Reshaping a minibinder against a Leptospira thioesterase

The surface this binder covers on its target, a thioesterase from Leptospira, centres on a beta strand whose backbone is open to pairing. Hydrophobic and charged side chains mingle along it, with neighbouring strands and loops on one side and a helix on the other.

The target sequence is: MISTPIQTRWMDMDPFAHVSNSVFVSYLEIGRVDYCRRRFGVKDVFEVPFILARIEIDLKKSIEIGHTVEVRTSVIRIGNSSWDFQSKIVESNTGDLFAIAKTVQVTFDHVRKCTVPIPPKIRAVLETDLKEFQRHTREG

The starting minibinder has 73 residues: MTIRLYMFRKGGYLFIRIKTKDELIILAAKSDIYFSEKDDFNDGPEIDENDKIIYLKSEEEVIAEAYRILNSL

Co-folded model of the target and the binder:
Amino acid sequence: MISTPIQTRWMDMDPFAHVSNSVFVSYLEIGRVDYCRRRFGVKDVFEVPFILARIEIDLKKSIEIGHTVEVRTSVIRIGNSSWDFQSKIVESNTGDLFAIAKTVQVTFDHVRKCTVPIPPKIRAVLETDLKEFQRHTREG
Amino acid sequence: MTIRLYMFRKGGYLFIRIKTKDELIILAAKSDIYFSEKDDFNDGPEIDENDKIIYLKSEEEVIAEAYRILNSL
């Protein structure tokens, strides 16, 4: 699991001082980019050529000014050419859940427009983190 | 209060499905991204033949409209 602190901005807020619903999707992306940088050791996320086949997000609770926000990104599934993240947008101090999401990443060749197998180095990292997720799920 | 958004790719289309307790909105556009018949990941939710699908000109328009809808809820 990778925890990514989010700096909420005034531009993120709607007129009622809640984070706009579409901005939650942007927070998921920030978490994915941080995961790729820290776990795959890339400087730029585009060094891992993947596309999103699916995004599923449940918006549970509004984020307000004064909340300390983080995205928790976990690997929950690995396929031949794809992997799933589970992402939770939470209040860092209380653990309160603002949103939960699943994203499906597919390694993709943009020139040939086809899926490709997950590169071995990336697969090894994903496998490590999937085992970590499974251990924590057993402990809960 | 709960809003569910599913973005998925099926049949040469990008779909975004937004569901609340009171509304179901499905947006779609043609995509040049195909997944092979050898799917190693799940498809999105089934689209009921009776569901109204709003077809837009591009993936960018589907995403922009989905954000506008999300922010209206």

The binder's first strand pairs with target Ile55, Ile57 and Leu59. A long binder loop spreads over the neighbouring surface, and the binder's helix meets target Asn21 and Ser22. All structures and outcomes here are computed predictions, untested by experiment. Each mutant is built from the running best, initially the starting design.

What does Leu73Pro do at the binder's last position, where leucine only grazes target Asn21? Predicted affinity stays about the same, and the mutation is not kept. Proline finds no lasting contact, which suggests that this end of the chain contributes little.

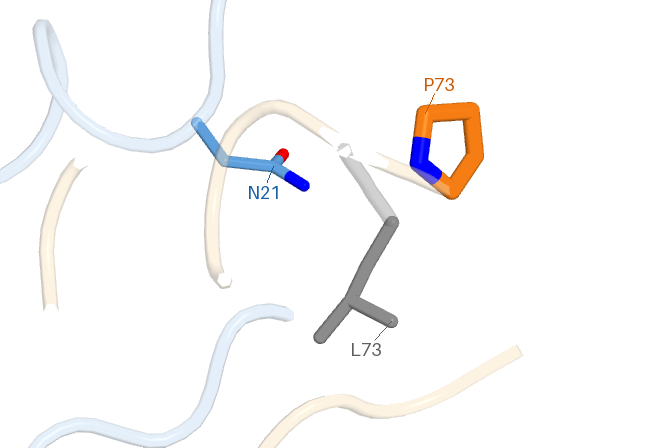
Leu73Pro beside target Asn21, with the old side chain gray, the new one orange and the target's residues blue. In every panel, a dashed line is a polar contact in that particular model; the text goes by what most predictions agree on, which may be fewer bonds.

How does Phe35Ile fare, replacing a loop ring that rests on target Ile51, Ala53 and Thr115? It scores level with the running best, which stays. Isoleucine holds the first two contacts, apparently enough, although binder Asp32 also loses its salt bridge to target Lys113.

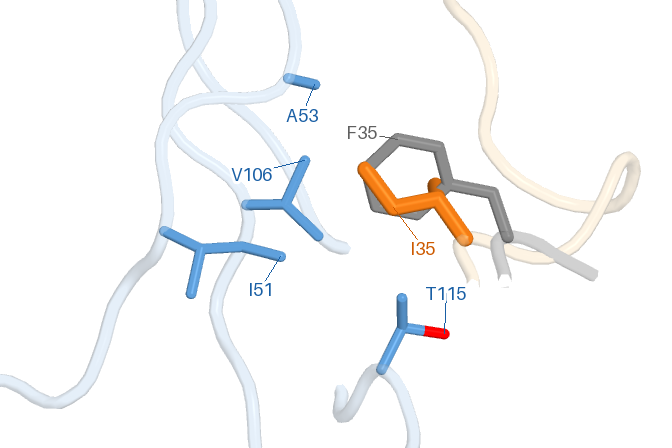
Phe35Ile among target Ile51, Ala53, Val106 and Thr115.

What happens when Asp32Ala removes the charge that pairs with target Lys113? The modelled interaction is essentially unchanged, and aspartate stays. Alanine makes no steady contact, so the bridge seems dispensable, as is common where water competes for charged groups.

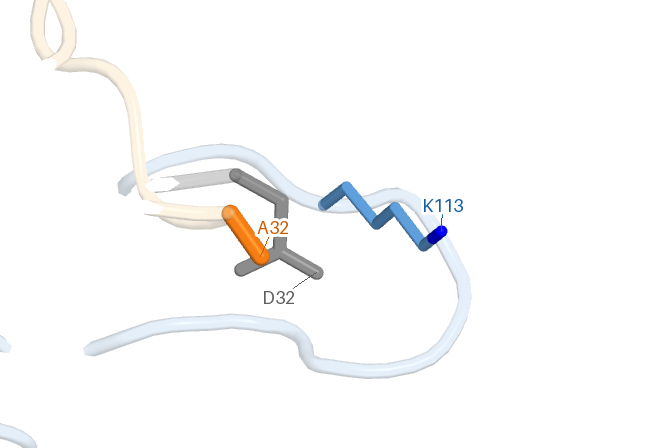
Asp32Ala next to target Lys113.

What about Phe41Tyr + Asn71Thr? Binder Phe41 lies against target Ala53, Ser82, Val104 and Val106, while Asn71 in the binder's helix hydrogen bonds to target Asn21 and Ser22. There is no clear predicted gain or loss, and neither is kept. Tyrosine retains target Ala53 and Val104, and threonine bonds only to Ser22. Binder Leu70 gains packing against target Asn21 and Ser22, perhaps compensating.

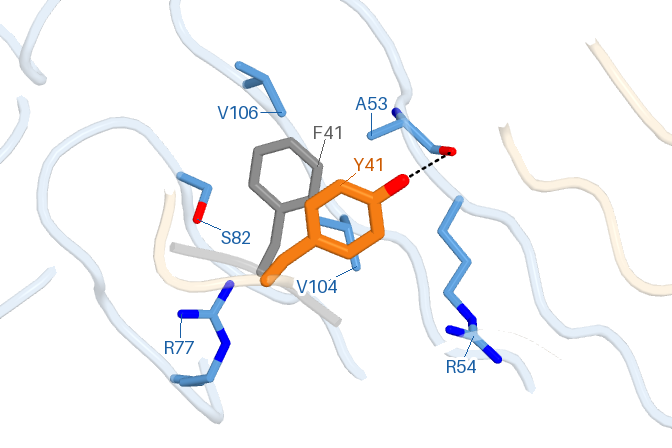
Phe41Tyr with target Ala53, Arg54, Arg77, Ser82, Val104 and Val106.

And Phe41Tyr + Leu73Phe, changing that same ring along with the terminal leucine near target Asn21? Predicted affinity holds steady, so the starting design remains. Tyrosine touches target Ala53, Val104 and Val106, while the new phenylalanine only brushes Asn21. Binder position 41 appears to accept either aromatic ring.

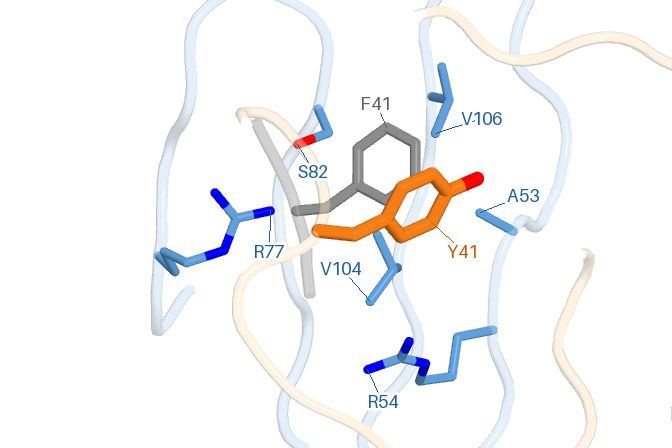
Phe41Tyr in this pairing, near target Ala53, Ser82, Val104 and Val106.

Where does Met7Val + Asp40Ile land? Binder Met7 contacts target Leu52, Arg54 and Ile55, and binder Asp40 engages target Arg77 and the stretch from Gly79 to Ser82, largely through hydrogen bonds. The mutant scores about even and is set aside. Valine keeps the packing and backbone bond with target Ile55, while isoleucine meets target Ala53 and Val106. Hydrophobic contact may offset the lost polar bonds, though several other contacts shift too.

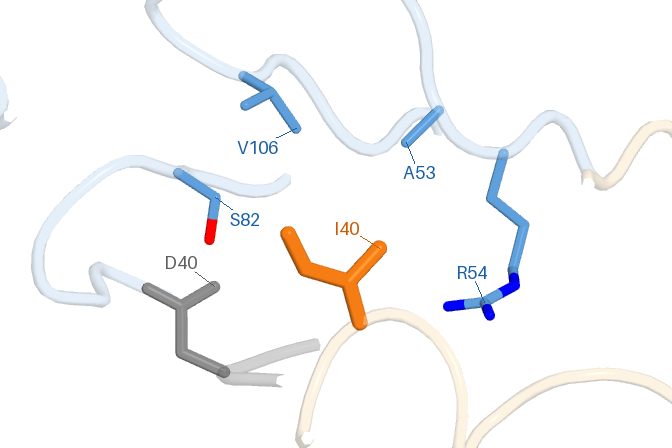
Asp40Ile with target Ala53, Arg54, Ser82 and Val106, the old binder overlaid on the new pose.

What follows from Phe35Val, which shrinks the side chain covering target Ile51, Ala53 and Thr115? Predicted binding is much the same, and phenylalanine stays. Valine touches target Val106 instead, and binder Ile33 loses target Ile51. The loop may have more than one workable fit on this hydrophobic patch.

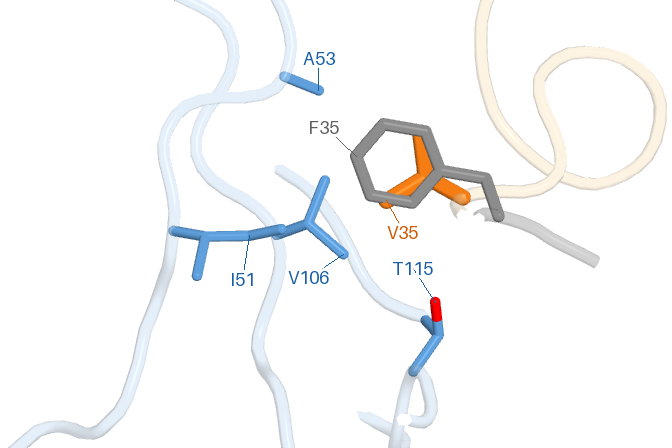
Phe35Val among target Ile51, Ala53, Val106 and Thr115.

How does Met7Gln + Phe15Tyr compare? The methionine lies against target Leu52, Arg54 and Ile55, whereas Phe15, on the binder's second strand, has no steady target contact. The pair is predicted to strengthen binding and becomes the running best. Glutamine keeps only the packing and backbone bond with target Ile55, and tyrosine gains no lasting contact. The contacts do not explain the result, and neither mutation can be credited alone.

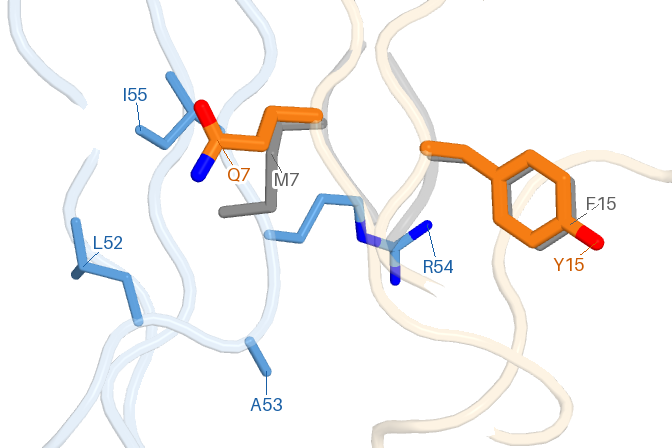
Met7Gln + Phe15Tyr with target Leu52, Ala53, Arg54 and Ile55.

What do the larger side chains of Ile33Trp + Leu70Tyr bring? Binder Ile33 sits on target Ile51 and Phe108, and binder Leu70 makes a backbone hydrogen bond to target Asn21. Predicted affinity falls, and both are dropped. Tryptophan keeps the same partners and tyrosine adds packing on target Asn21, Ser22 and Leu59, but binder Ile3 stops packing against that leucine and binder Asp32 loses its bridge. The bulk may disturb the fit, with either mutation possibly responsible.

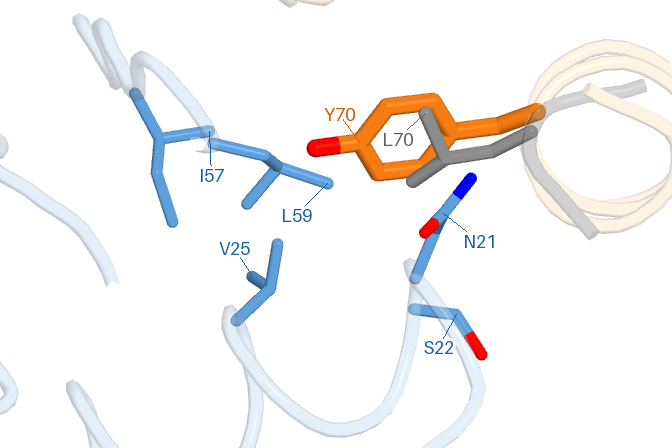
Leu70Tyr near target Asn21, Ser22, Val25, Ile57 and Leu59.

What is the effect of Leu5Glu, at a strand position that both pairs with and leans against target Ile57? The modelled interaction gets far weaker, and leucine stays. Glutamate preserves the backbone bond but loses the packing, and binder Tyr67 parts from target Val25. The likely cost is putting a charge among hydrophobic side chains, where it sheds water without finding a partner.

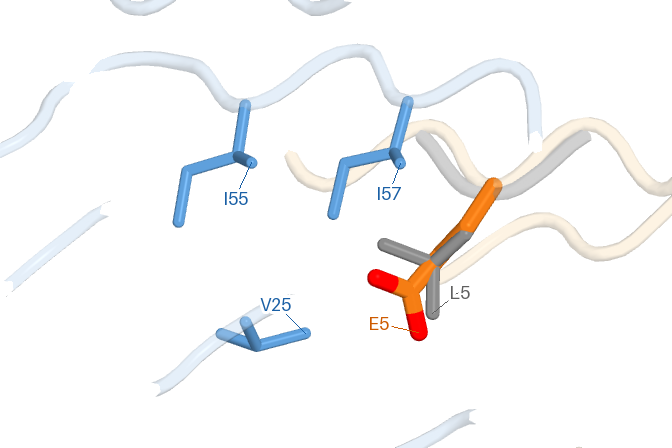
Leu5Glu among target Val25, Ile55 and Ile57.

What about Tyr6Arg next door, where tyrosine rests against target Glu56? Predicted affinity rises, making this the running best. Arginine keeps that contact, forms salt bridges with target Glu56 and Asp58, and hydrogen bonds to the backbone of target Ile57. Neighbouring side chains on a strand point opposite ways, so this one faces acidic residues, which probably favor its positive charge.

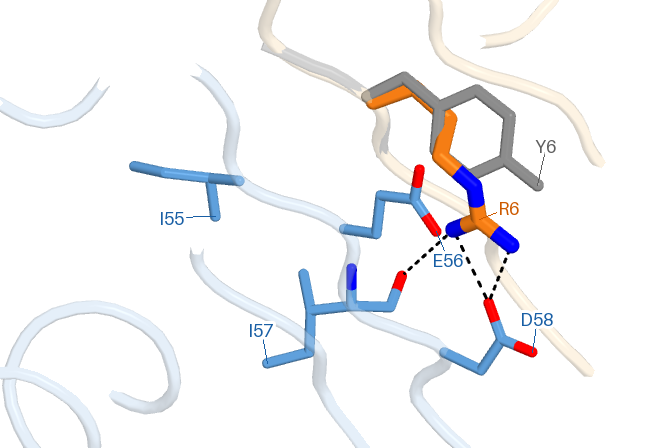
Tyr6Arg across from target Ile55, Glu56, Ile57 and Asp58.

Does Gly44Glu change anything, at a loop glycine that just skims target Arg54? It scores on a par with the running best and is not kept. Glutamate makes no stable target contact, a reminder that a nearby opposite charge does not guarantee a salt bridge.

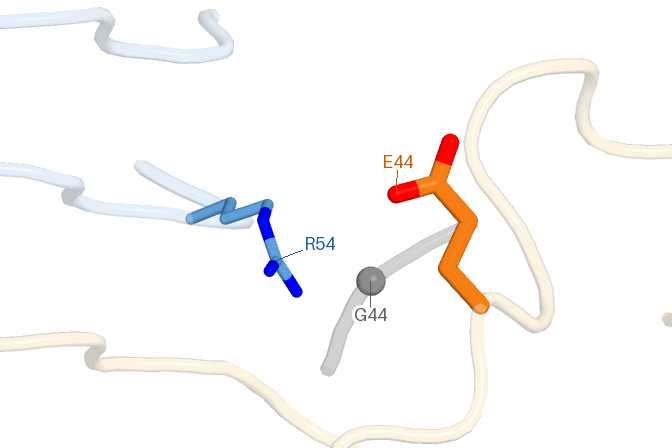
Gly44Glu near target Arg54.

How does Arg9Tyr + Gly44Pro do, given that binder Arg9 only brushes target Leu52 and Ala53, and the glycine hardly meets target Arg54? The result is a predicted gain, and both carry forward. Tyrosine settles against target Ala53, proline remains at the fringe of Arg54, and binder Phe41 picks up target Thr115. Better packing or a stiffer loop could be responsible, but the pair does not separate them.

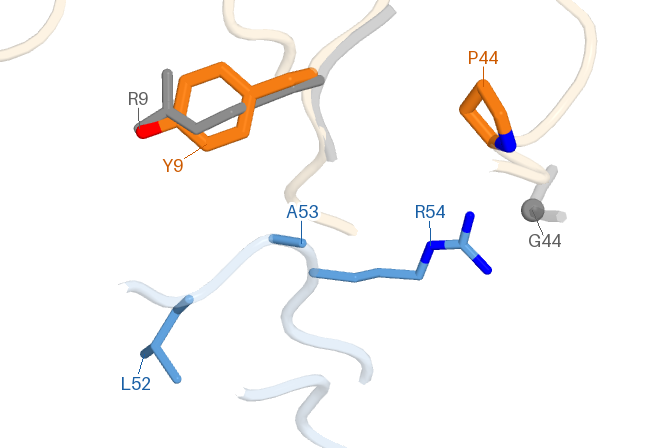
Arg9Tyr + Gly44Pro with target Leu52, Ala53 and Arg54.

What comes of Thr2Asp + Arg6Leu? Binder Thr2 grazes target Leu59 and Lys60, while the arginine touches target Glu56, bonds to Ile57 and bridges to Asp58. Predicted affinity hardly moves, so the running best stands. Aspartate stays peripheral, leucine lies against target Arg54 and Glu56, and binder Met1 gains contacts from target Leu59 to Lys61. This packing may make up for the lost polar bonds, so a positive charge here seems optional.

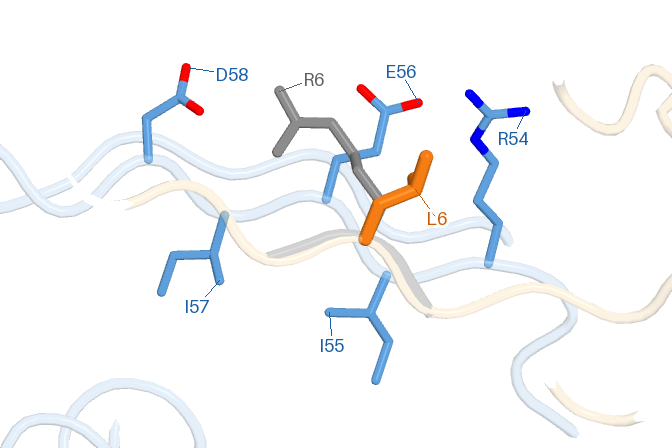
Arg6Leu along the target strand from Arg54 to Asp58.

And Arg6Asn + Phe35Leu, replacing that same arginine and the ring on target Ile51, Ala53 and Thr115? This mutant scores below the running best and is discarded. Asparagine scarcely reaches target Ile55 and Glu56, and leucine holds only Ala53. Both sites give up contacts without replacement, a plausible cause, though their shares are unknown.

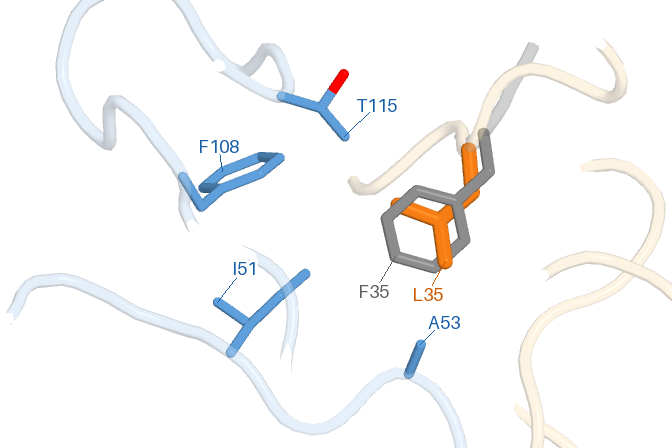
Phe35Leu among target Ile51, Ala53, Phe108 and Thr115.

What does Ile3Arg + Phe35Val do? Binder Ile3 pairs with and rests on target Leu59, and the ring again starts on target Ile51, Ala53 and Thr115. The combination is predicted to weaken binding and is not kept. Arginine preserves the contacts with target Leu59, but valine only grazes Ala53, and binder Ile33, Phe41 and Leu70 each lose some packing. Phe35Val alone was neutral earlier, which casts suspicion on the arginine, although the binder has since changed.

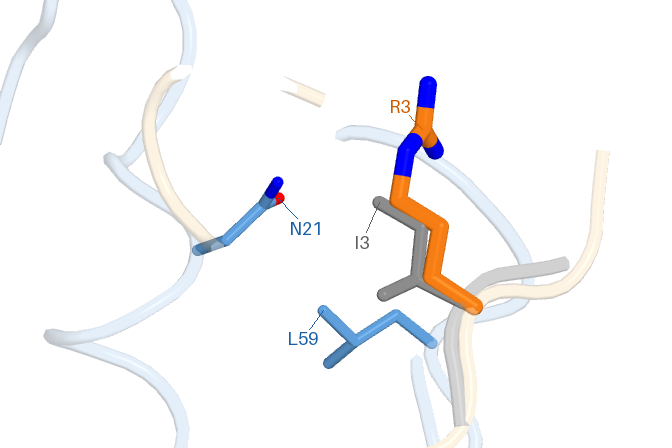
Ile3Arg beside target Asn21 and Leu59.

How does Leu5Ile fare, moving the branch in the side chain that lies against target Ile57? Modelled binding is about equal, and leucine stays. Isoleucine keeps the backbone bond and packing and also reaches target Leu59, while binder Leu70 loses its packing. Set beside Leu5Glu, this suggests that hydrophobic character matters more here than exact shape.

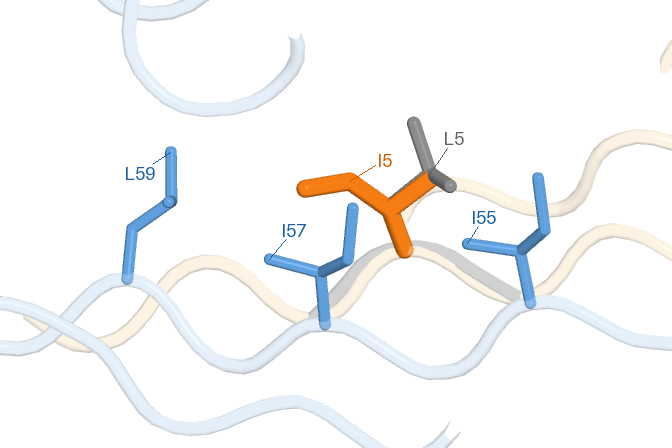
Leu5Ile among target Ile55, Ile57 and Leu59.

The best design overall carries Tyr6Arg + Met7Gln + Arg9Tyr + Phe15Tyr + Gly44Pro. It scores far above the start, and its interface is predicted with confidence.

Its sequence is: MTIRLRQFYKGGYLYIRIKTKDELIILAAKSDIYFSEKDDFNDPPEIDENDKIIYLKSEEEVIAEAYRILNSL

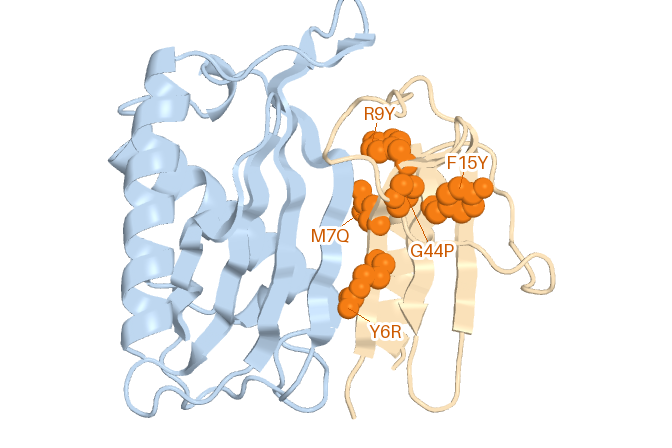
The whole final complex, with the target pale blue, the binder pale orange and side chains that differ from the start as orange spheres.

For this target, the predictions favor a binder strand whose positions 3, 5 and 7 pair with the backbone of target Leu59, Ile57 and Ile55. Position 5 suits leucine or isoleucine, and isoleucine is the safer choice at 3. Arginine at 6 complements the target's acidic Glu56 and Asp58, though leucine held level alongside Thr2Asp. Glutamine at 7 with tyrosine at 15, and tyrosine at 9 with proline at 44, are supported only as pairs.

Around that strand, the favored designs keep hydrophobic loop residues at binder positions 33, 35 and 41 over the target patch that includes Ile51, Ala53, Val106 and Phe108, while binder Tyr67, Leu70 and Asn71 meet the target helix. Binder positions 32 and 73 appear forgiving. The predictions argue most strongly against a negative charge at position 5. More tentatively, they disfavor large rings at 33 and 70 together, and a smaller side chain at 35 combined with asparagine at 6 or arginine at 3.